Client: How does a binder hold on to a site where greasy side chains lie among arginines and lysines? That is the problem posed by this Peptidase metallopeptidase domain-containing protein from Pseudomonadota, and I have a helical minibinder of 76 residues to start from.

Target sequence: MLSRMAGVAIGLSVVLLNQTGAALAQPALPAGKIIEQDFGTIVRLSKWPGTTIAVCWESSQSTDRQLREVVKRAVEDTWQRNSALHFEGWQACQAASPGIHIRVAEDHPHTKRVGRYLDQMQDGMVLNFRPERWRPSCHWQLEFCVAAIAVHEFGHAIGFTHEQNRPDAPEECKADSQGIRGDYLVTRYDPSSIMNYCNPVWIGDGKLSQLDIASVRTVYGAPVVSAVHPSP

Starting binder: SEYEEKKEKAYDTLQRLIYILAGRTLKEGFEEIKNNPNKEESIKSLKETLEFIKENGIGDEDVIEILEMAIEYLEQ

Folding the sequences together gives this model.
């Protein structure tokens, strides 16, 4: 398949492979052709207008307190630590509470809208604190699974879409696509992205890739250097 | 309340616009709306959304600009 019948261009950078699909001899898929309009298209609509985003819990049972803290810390240690974003509140929701409303339920985790359109939306984000019911390995890794999934869902909550749904994703990854088509936001296709279900490591092992970090910094700004707080 | 119903409708319209624009340039996405048999209803929804956003001071320049560009393109 990749063994092309191209002629040998010795000592020259010019390879005219005829016009039969030999464009792959070029450096890569058109990731380097992402234009300003693509960057400004989805992210301009979906990003929050500021960098402080309120978060509240629509069901804050005392039995869930530890895992709610796991979620909070995972988001703080990833999206917040690596950008100018600040997530605040994390208390029980009132009906008119600003920001992201999180419901904990025995349902597949999901985020109903992308970015700012979650503002004040009842059940806008759904998290599941019993992931072992559909992923048995999480029985031994409950906090890791909850954290990794939360970091992924917060990616949607701050305006990002699924990486494997991008037009420039590998063909084998497109067959497993879910949800909205990917966007040519900031960077080229990133197989290690936290937003990529085709990642060779399940949900990027709960970590942001370097391109995830570049994306959130481009959209929301770099970390505020003077905001260092002492560790407890 | 009437405010919350209008906000929900506006946000639903903006979310649908995001769905249409995903993986496309602005021109490609607007052309898809233009070629849809529901074009006139789409224009009405976009205008109502723009009015709501401006009237309530809840949009930013990017949202307003993209809504205005969409309406202008569709009315050509």
């Amino acid at each position: 398949m990749l063994s092309r019948m191209a002629g040998v261009a010795i000592g020259l950078s010019v390879v005219l492979l005829n016009q039969t699909g030999a464009a792959l001899a070029q450096p890569a898929l058109p990731a380097g052709k992402i234009i300003e309009q693509d960057f400004g298209t989805i992210v301009r609509l979906s990003k929050w207008p500021g960098t402080t985003i309120a978060v509240c819990w629509e069901s804050s049972q005392s039995t869930d307190r530890q895992l709610r803290e796991v979620v909070k810390r995972a988001v703080e240690d990833t999206w917040q630590r690596n950008s100018a974003l600040h997530f605040e509140g994390w208390q029980a929701c009132q009906a008119a509470s600003p920001g992201i409303h999180i419901r904990v339920a025995e349902d597949h985790p999901h985020t109903k809208r992308v970015g700012r359109y979650l503002d004040q939306m009842q059940d806008g984000m759904v998290l599941n604190f019993r992931p072992e019911r559909w992923r048995p390995s999480c029985h031994w890794q409950l906090e890791f699974c909850v954290a990794a999934i939360a970091v992924h869902e917060f990616g949607h909550a701050i305006g990002f879409t699924h990486e494997q749904n991008r037009p420039d994703a590998p063909e084998e990854c497109k067959a497993d696509s879910q949800g909205i088509r990917g966007d040519y936001l900031v960077t080229r296709y990133d197989p290690s992205s936290i937003m990529n279900y085709c990642n060779p490591v399940w949900i990027g092992d709960g970590k942001l890739s370097q391109l995830d970090i570049a994306s959130v910094r481009t959209v929301y700004g770099a970390p505020v250097v003077s905001a260092v707080h002492p560790s407890p | 309340s009437e405010y919350e119903e209008k906000k929900e409708k506006a946000y639903d319209t903006l979310q649908r616009l995001i769905y249409i624009l995903a993986g496309r340039t602005l021109k490609e996405g607007f052309e898809e709306i233009k070629n849809n048999p529901n074009k006139e209803e789409s224009i009405k929804s976009l205008k109502e959304t723009l009015e709501f956003i401006k009237e309530n001071g809840i949009g930013d320049e990017d949202v307003i600009e993209i809504l205005e560009m969409a309406i202008e393109y569709l009315e050509q």

Consultant: The starting model pairs nonpolar with nonpolar and acid with base. The binder's first helix lays Y11, L14, L17 and I18 across a patch formed by target I42, L45 and Y117, while binder E8 and D60 make salt bridges to target R113 and R116. Every structure and outcome here is a computed prediction, and none is an experimental measurement.

Client: Each round is compared with the best design so far, which I'll call the reference. What does E8→Y do in round one?

Consultant: Predicted affinity decreases sharply. In helix 1, binder E8 pairs with target R113, whereas the variant has no reliable docked position. Tyrosine is bulky and uncharged, so losing that charge pair is a likely cause. The starting design remains the reference.

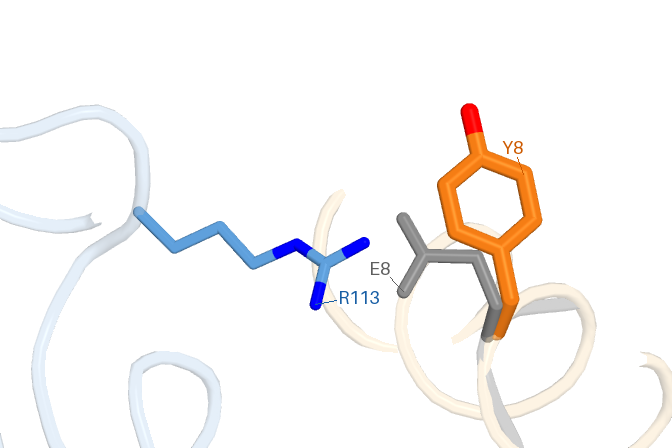
E8→Y near target R113, overlaid on the earlier pose, with old side chains gray, new ones orange and target residues blue. These views use one predicted model apiece and draw its polar contacts as dashes; some don't hold up in repeat predictions, and the text doesn't count them.

Client: Round two is L14→K + I18→L + D60→E.

Consultant: It underperforms badly in silico and is dropped. Binder L14 rests on target Y117, I18 fits against target I42, L45, S46 and Y117, and loop residue D60 pairs with target R116. The variant cannot be placed with confidence. A lysine on the nonpolar face, near target arginines, is a plausible culprit, but reshaping position 18 or lengthening the acid could also matter.

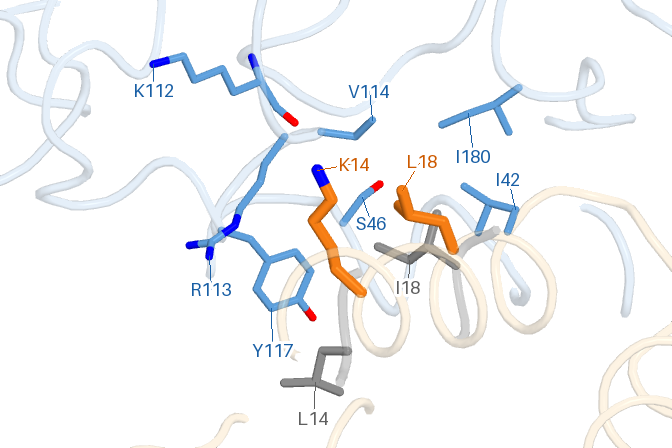
L14→K and I18→L overlaid on the earlier pose, near target I42, S46 and Y117.

Client: What about E4→K in round three?

Consultant: That comes out ahead in the prediction and becomes the reference. Neither side chain at this early position in helix 1 keeps a lasting contact with the target, so the contacts don't explain the gain. Lysine might steady the helix by pairing with the binder's own E8 one turn away, though that is conjecture.

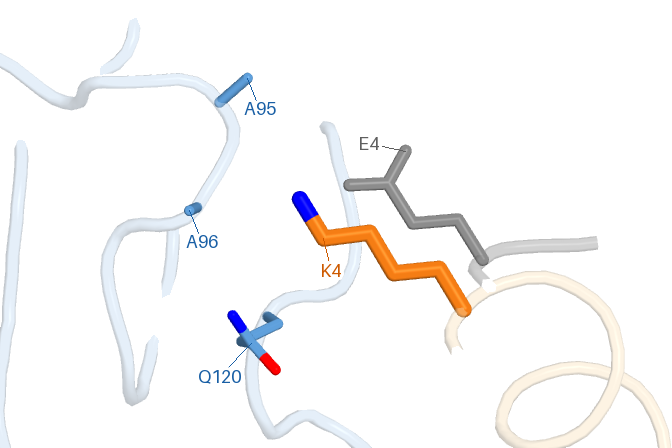
E4→K with target A95, A96 and Q120.

Client: Round four combines Y11→I + G59→A + E65→Y.

Consultant: The modelled interaction gets much weaker, with no trustworthy pose, so the reference stands. Binder Y11 lies against target Y117, G59 grazes target R116 from a loop, and E65 in helix 4 pairs with target R44. The mutations remove an aromatic ring, stiffen the loop and erase a charge together, and any of these could be responsible.

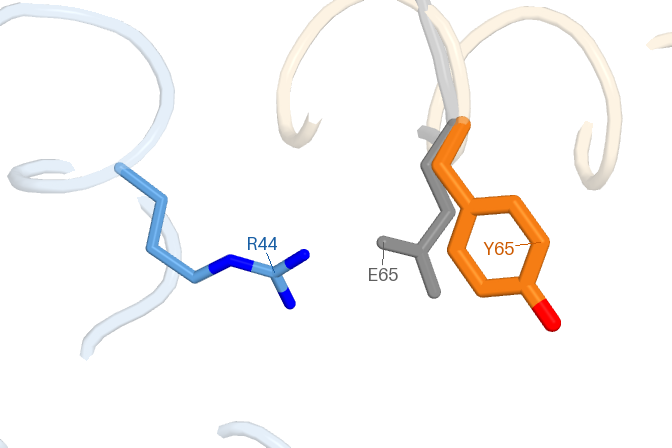
E65→Y overlaid on the earlier pose, beside target R44.

Client: And Y19→D + K27→E + E51→K in round five?

Consultant: This set is expected to enhance affinity, and it is carried forward. Binder Y19 leans on target V8 in the reference, while D19 only brushes target I180. In helix 2, E27 meets target L29 where lysine had no steady partner, and position 51 makes no regular contact either way. The binder shifts, and its G23 gains a backbone hydrogen bond with target G182. Extra acid may suit this basic surface, but no mutation can be credited separately.

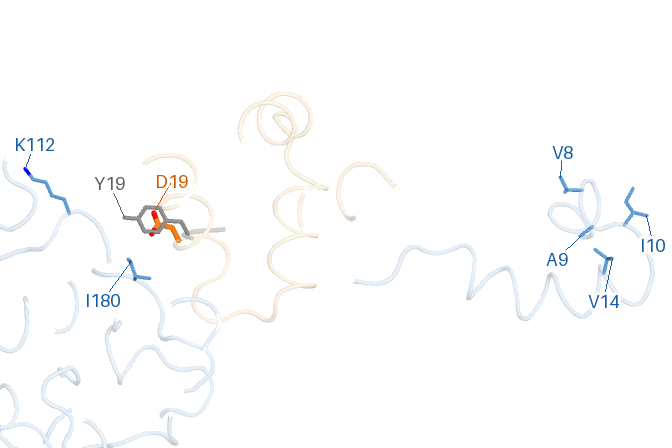
Y19→D with target residues including V8, K112 and I180.

Client: Round six has E8→M + R24→K + E65→V.

Consultant: It falls far behind in the prediction, its placement is uncertain, and it is discarded. In the reference, binder E8 pairs with target R113, R24 sits near the like-charged target R181, and E65 touches target K33. Lysine leaves the like charge at 24, while two acids become nonpolar. The result echoes round one and fits a need for acid at position 8.

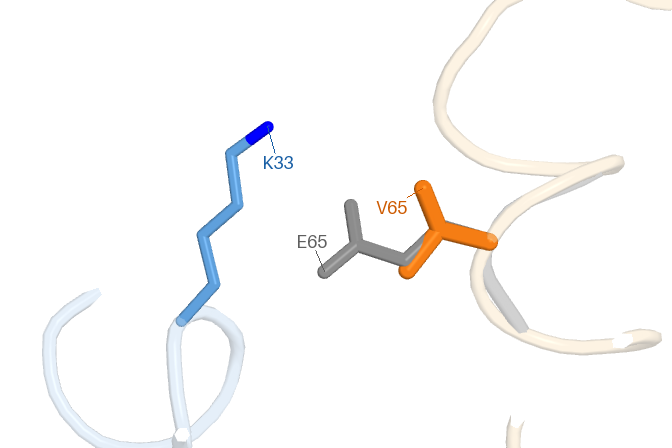
E65→V overlaid on the earlier pose, beside target K33.

Client: What happens with A10→S in round seven?

Consultant: Predicted affinity is essentially unchanged. The pose moves, but neither alanine nor serine at this helix 1 position engages the target steadily, so the added hydroxyl appears to have nothing to offer. The reference keeps alanine.

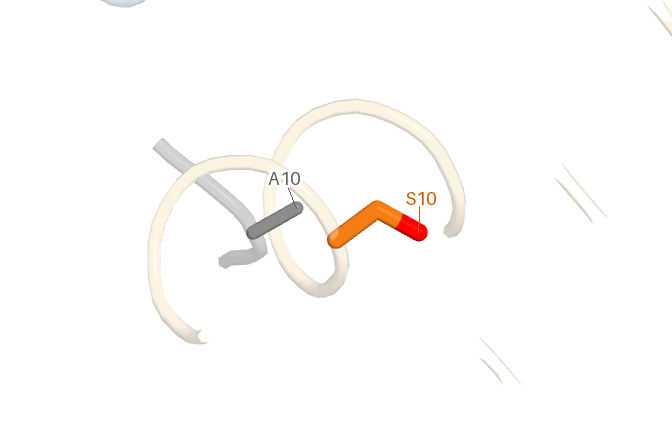
A10→S, with no target residue close enough to show.

Client: Round eight is Q15→D + D60→E + Q76→Y.

Consultant: Those are expected to reduce affinity greatly, and none is kept. Binder Q15 lies along target R113 and hydrogen-bonds to the backbone of target V114. D60 pairs with target K47 and R116, and the terminal Q76 skims target P27 and A28. No convincing complex emerges for the variant. An acid near R113 sounds attractive, but aspartate is shorter than glutamine and cannot donate a hydrogen bond. D60→E is also suspect, having featured in round two.

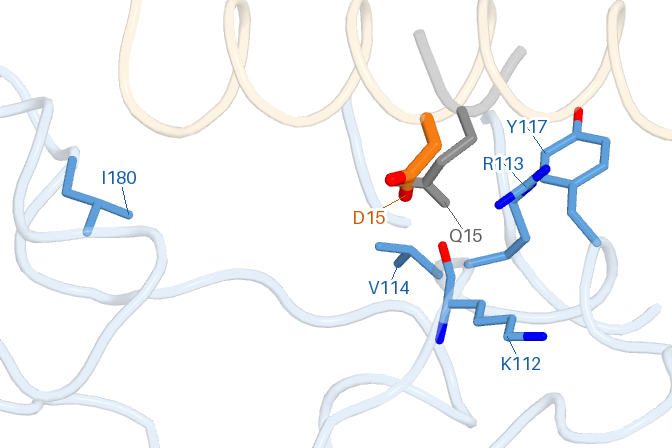
Q15→D with target residues including R113, V114 and Y117.

Client: How does N36→S + I58→L + M69→A fare in round nine?

Consultant: It outperforms the reference in silico and replaces it. Binder loop position 36 has no steady target contact before or after, and position 58 lightly touches target R116 with either side chain. Shortening M69 in helix 4 removes a faint contact with target P30. The pose shifts, but these contacts offer no clear reason for the improvement.

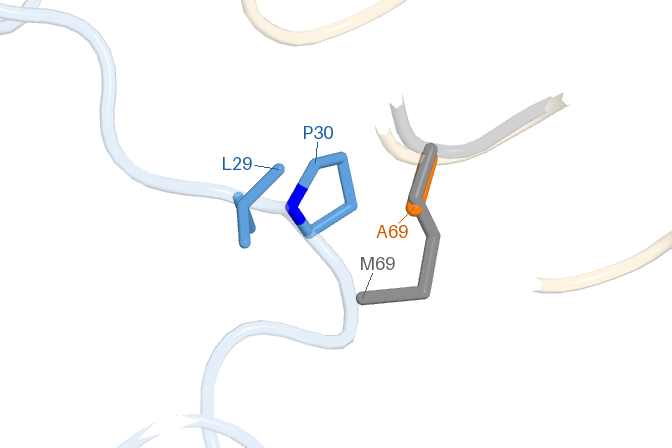
M69→A with target L29 and P30.

Client: Round ten brings Q15→D + D19→M + L26→P.

Consultant: Predicted affinity drops steeply, and no dependable pose remains, so the reference holds. Binder Q15, with its hold on target R113 and V114, is replaced again. D19 has no stable partner at this stage, but L26 rests on target T41. Proline lacks a backbone NH and could distort helix 2, which gives a second possible cause.

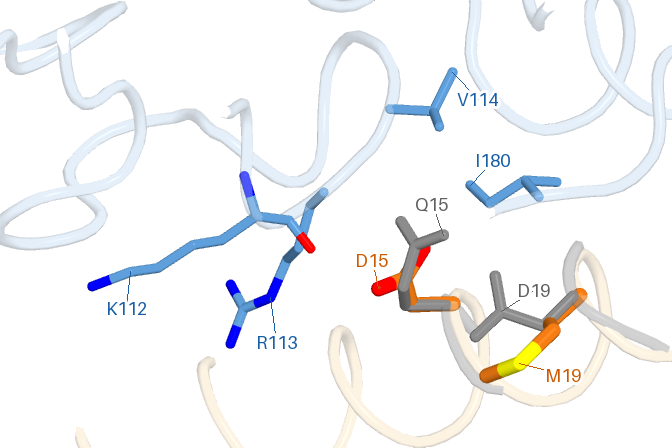
Q15→D and D19→M overlaid on the earlier pose, near target R113, V114 and I180.

Client: What does V63→T do in round eleven?

Consultant: The modelled interaction becomes far weaker, so valine stays. In helix 4, binder V63 sits against target L45. Threonine keeps that contact and adds a hydrogen bond to target R116, but the binder shifts, losing the salt bridge from its D60 to target K47 and the contact of its D62 with target R44. A hydroxyl beside the nonpolar patch seems to cost more than its new bond returns.

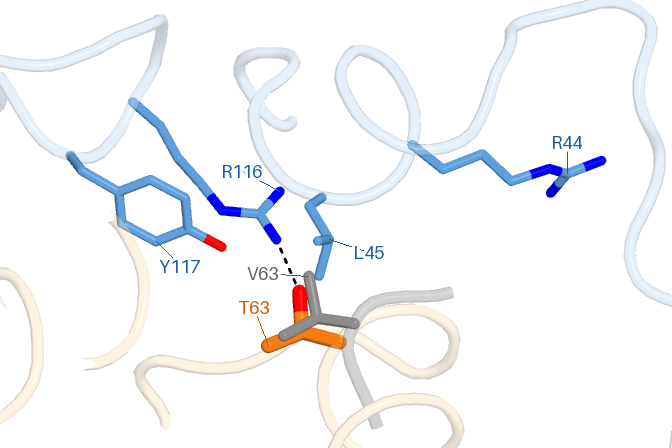
V63→T with target R44, L45, R116 and Y117.

Client: Round twelve is L14→A + E65→Q.

Consultant: Predicted affinity increases, and this becomes the reference. Binder A14 still contacts target Y117, as leucine did, while Q65 gives up the glancing contact that glutamate had with target R44. The pose adjusts. A smaller nonpolar residue may let helix 1 settle better, which would be compatible with the poor showing of the variant carrying a long, charged lysine there. The share owed to each mutation is unknown.

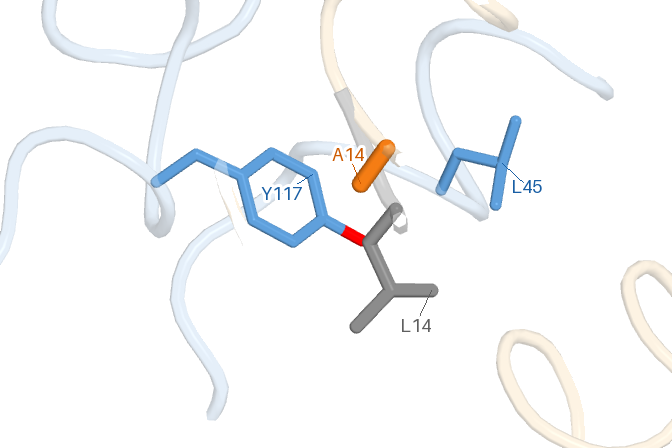
L14→A with target L45 and Y117.

Client: And Q15→D + I18→S + Q65→E in round thirteen?

Consultant: That underperforms by a wide margin in silico, fails to dock reliably and is set aside. Binder Q65 has no steady contact to lose, but Q15 grips target R113 and V114, and I18 covers target I42, L45 and Y117. Small, polar serine would probably leave that patch poorly filled, on top of any harm from aspartate at 15.

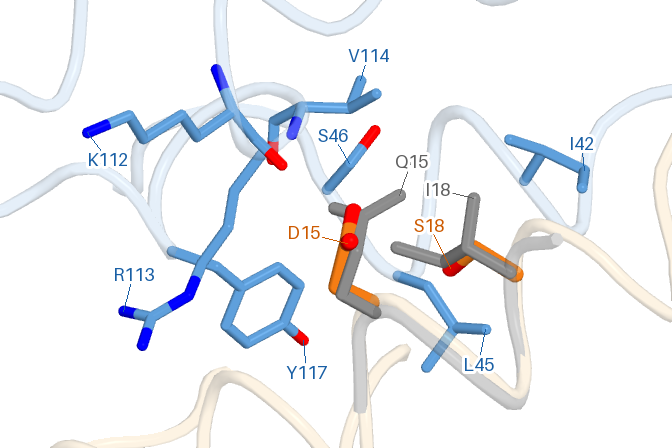
I18→S and Q15→D overlaid on the earlier pose, near target I42, L45, R113, V114 and Y117.

Client: Round fourteen pairs L21→I + E27→D.

Consultant: The pair comes out far behind in the prediction, without a credible pose, and is not adopted. Binder L21 only grazes target T41, I42 and L45, and E27 now has no consistent partner, so the contacts say little. Isoleucine and aspartate both favor helices less than the residues they replace, which might unsettle the junction of helices 1 and 2.

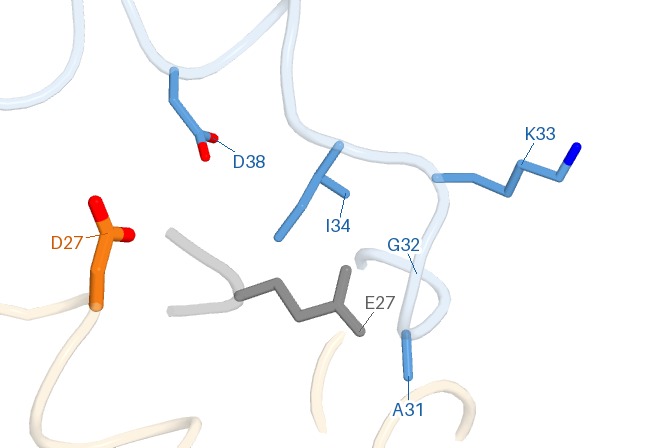
E27→D overlaid on the earlier pose, near target K33, I34 and D38.

Client: What about D12→T + E27→R + Q65→N in round fifteen?

Consultant: A large reduction in affinity is expected, and the binding mode becomes uncertain, so the reference is unchanged. Binder D12 in helix 1 forms a salt bridge with target R113 that threonine cannot make. E27 and Q65 have no steady contacts, but arginine at 27 adds positive charge near target K33. Either change in charge could hurt.

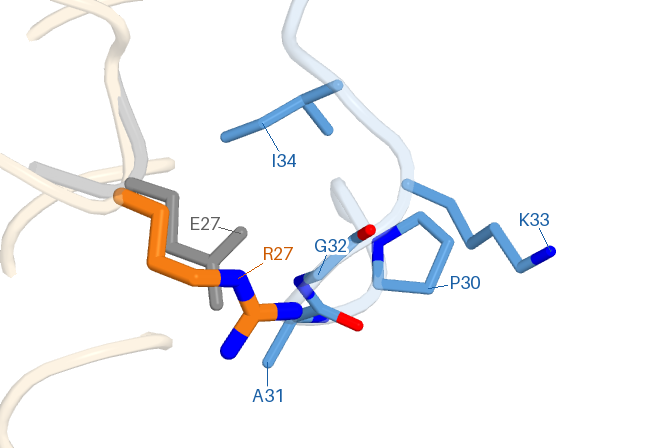
E27→R overlaid on the earlier pose, near target P30, K33 and I34.

Client: Round sixteen is I18→R + D62→F.

Consultant: The modelled interaction weakens severely, leaving no well-defined pose, and both mutations are rejected. Binder I18 nestles against target I42, L45 and Y117, while D62 in helix 4 lies against target R44. Arginine would push a charge into the nonpolar patch, and phenylalanine removes an acid from beside a basic residue. Both are plausible causes.

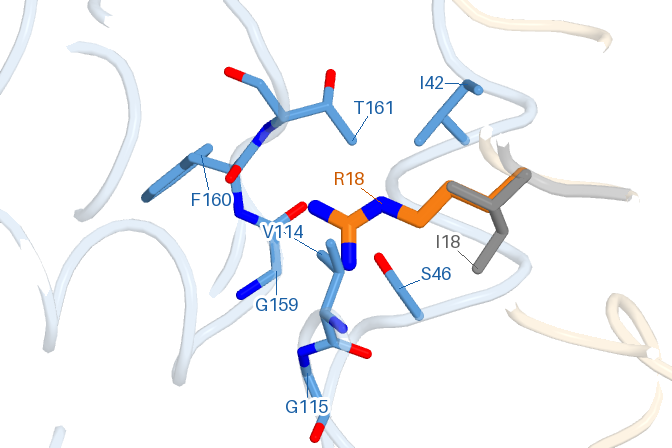
I18→R overlaid on the earlier pose, near target I42, S46 and V114.

Client: Which design is best overall?

Consultant: The one from round twelve, carrying E4→K + L14→A + Y19→D + K27→E + N36→S + E51→K + I58→L + E65→Q + M69→A. It is far ahead of the start in predicted affinity, and its interface is modelled with confidence.

Final binder: SEYKEKKEKAYDTAQRLIDILAGRTLEEGFEEIKNSPNKEESIKSLKETLKFIKENGLGDEDVIQILEAAIEYLEQ

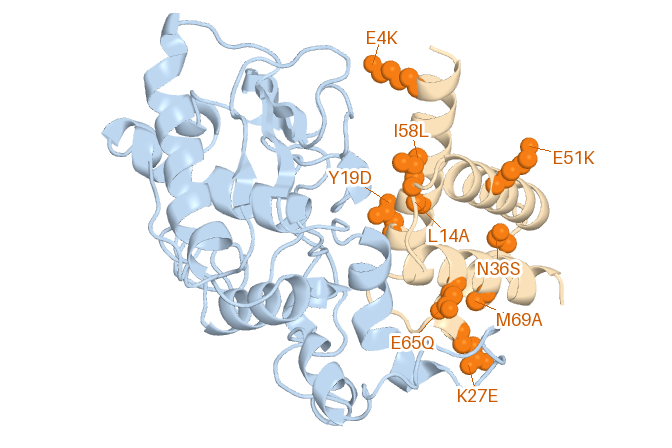
The final complex, with the target pale blue, the binder pale orange and side chains that differ from the start as orange spheres.

Client: So what does this target want from a binder?

Consultant: The predictions favor a nonpolar center. Binder Y11 and a small A14 meet target Y117, I18 spans target I42, L45 and Y117, and L17, V63 and I66 cover target L45. Alongside, binder T25 and L26 rest against the target helix bearing I34, I35, D38 and T41.

Around that center, they favor acids facing arginines: binder E8 and D12 at target R113, D60 at R116, and D62 at R44. Binder K7 pairs with target D119 and hydrogen-bonds to Q120, while binder Q15 bonds to the backbone of target V114.

They disfavor uncharged replacements at binder position 8 and a hydroxyl at 63. Replacing I18, putting aspartate at 15 and lengthening D60 also look risky, though those mutations only appear alongside others. The predicted gains come from changes at the margins or away from the interface, and from a variant that trims position 14, all with the main anchors left in place.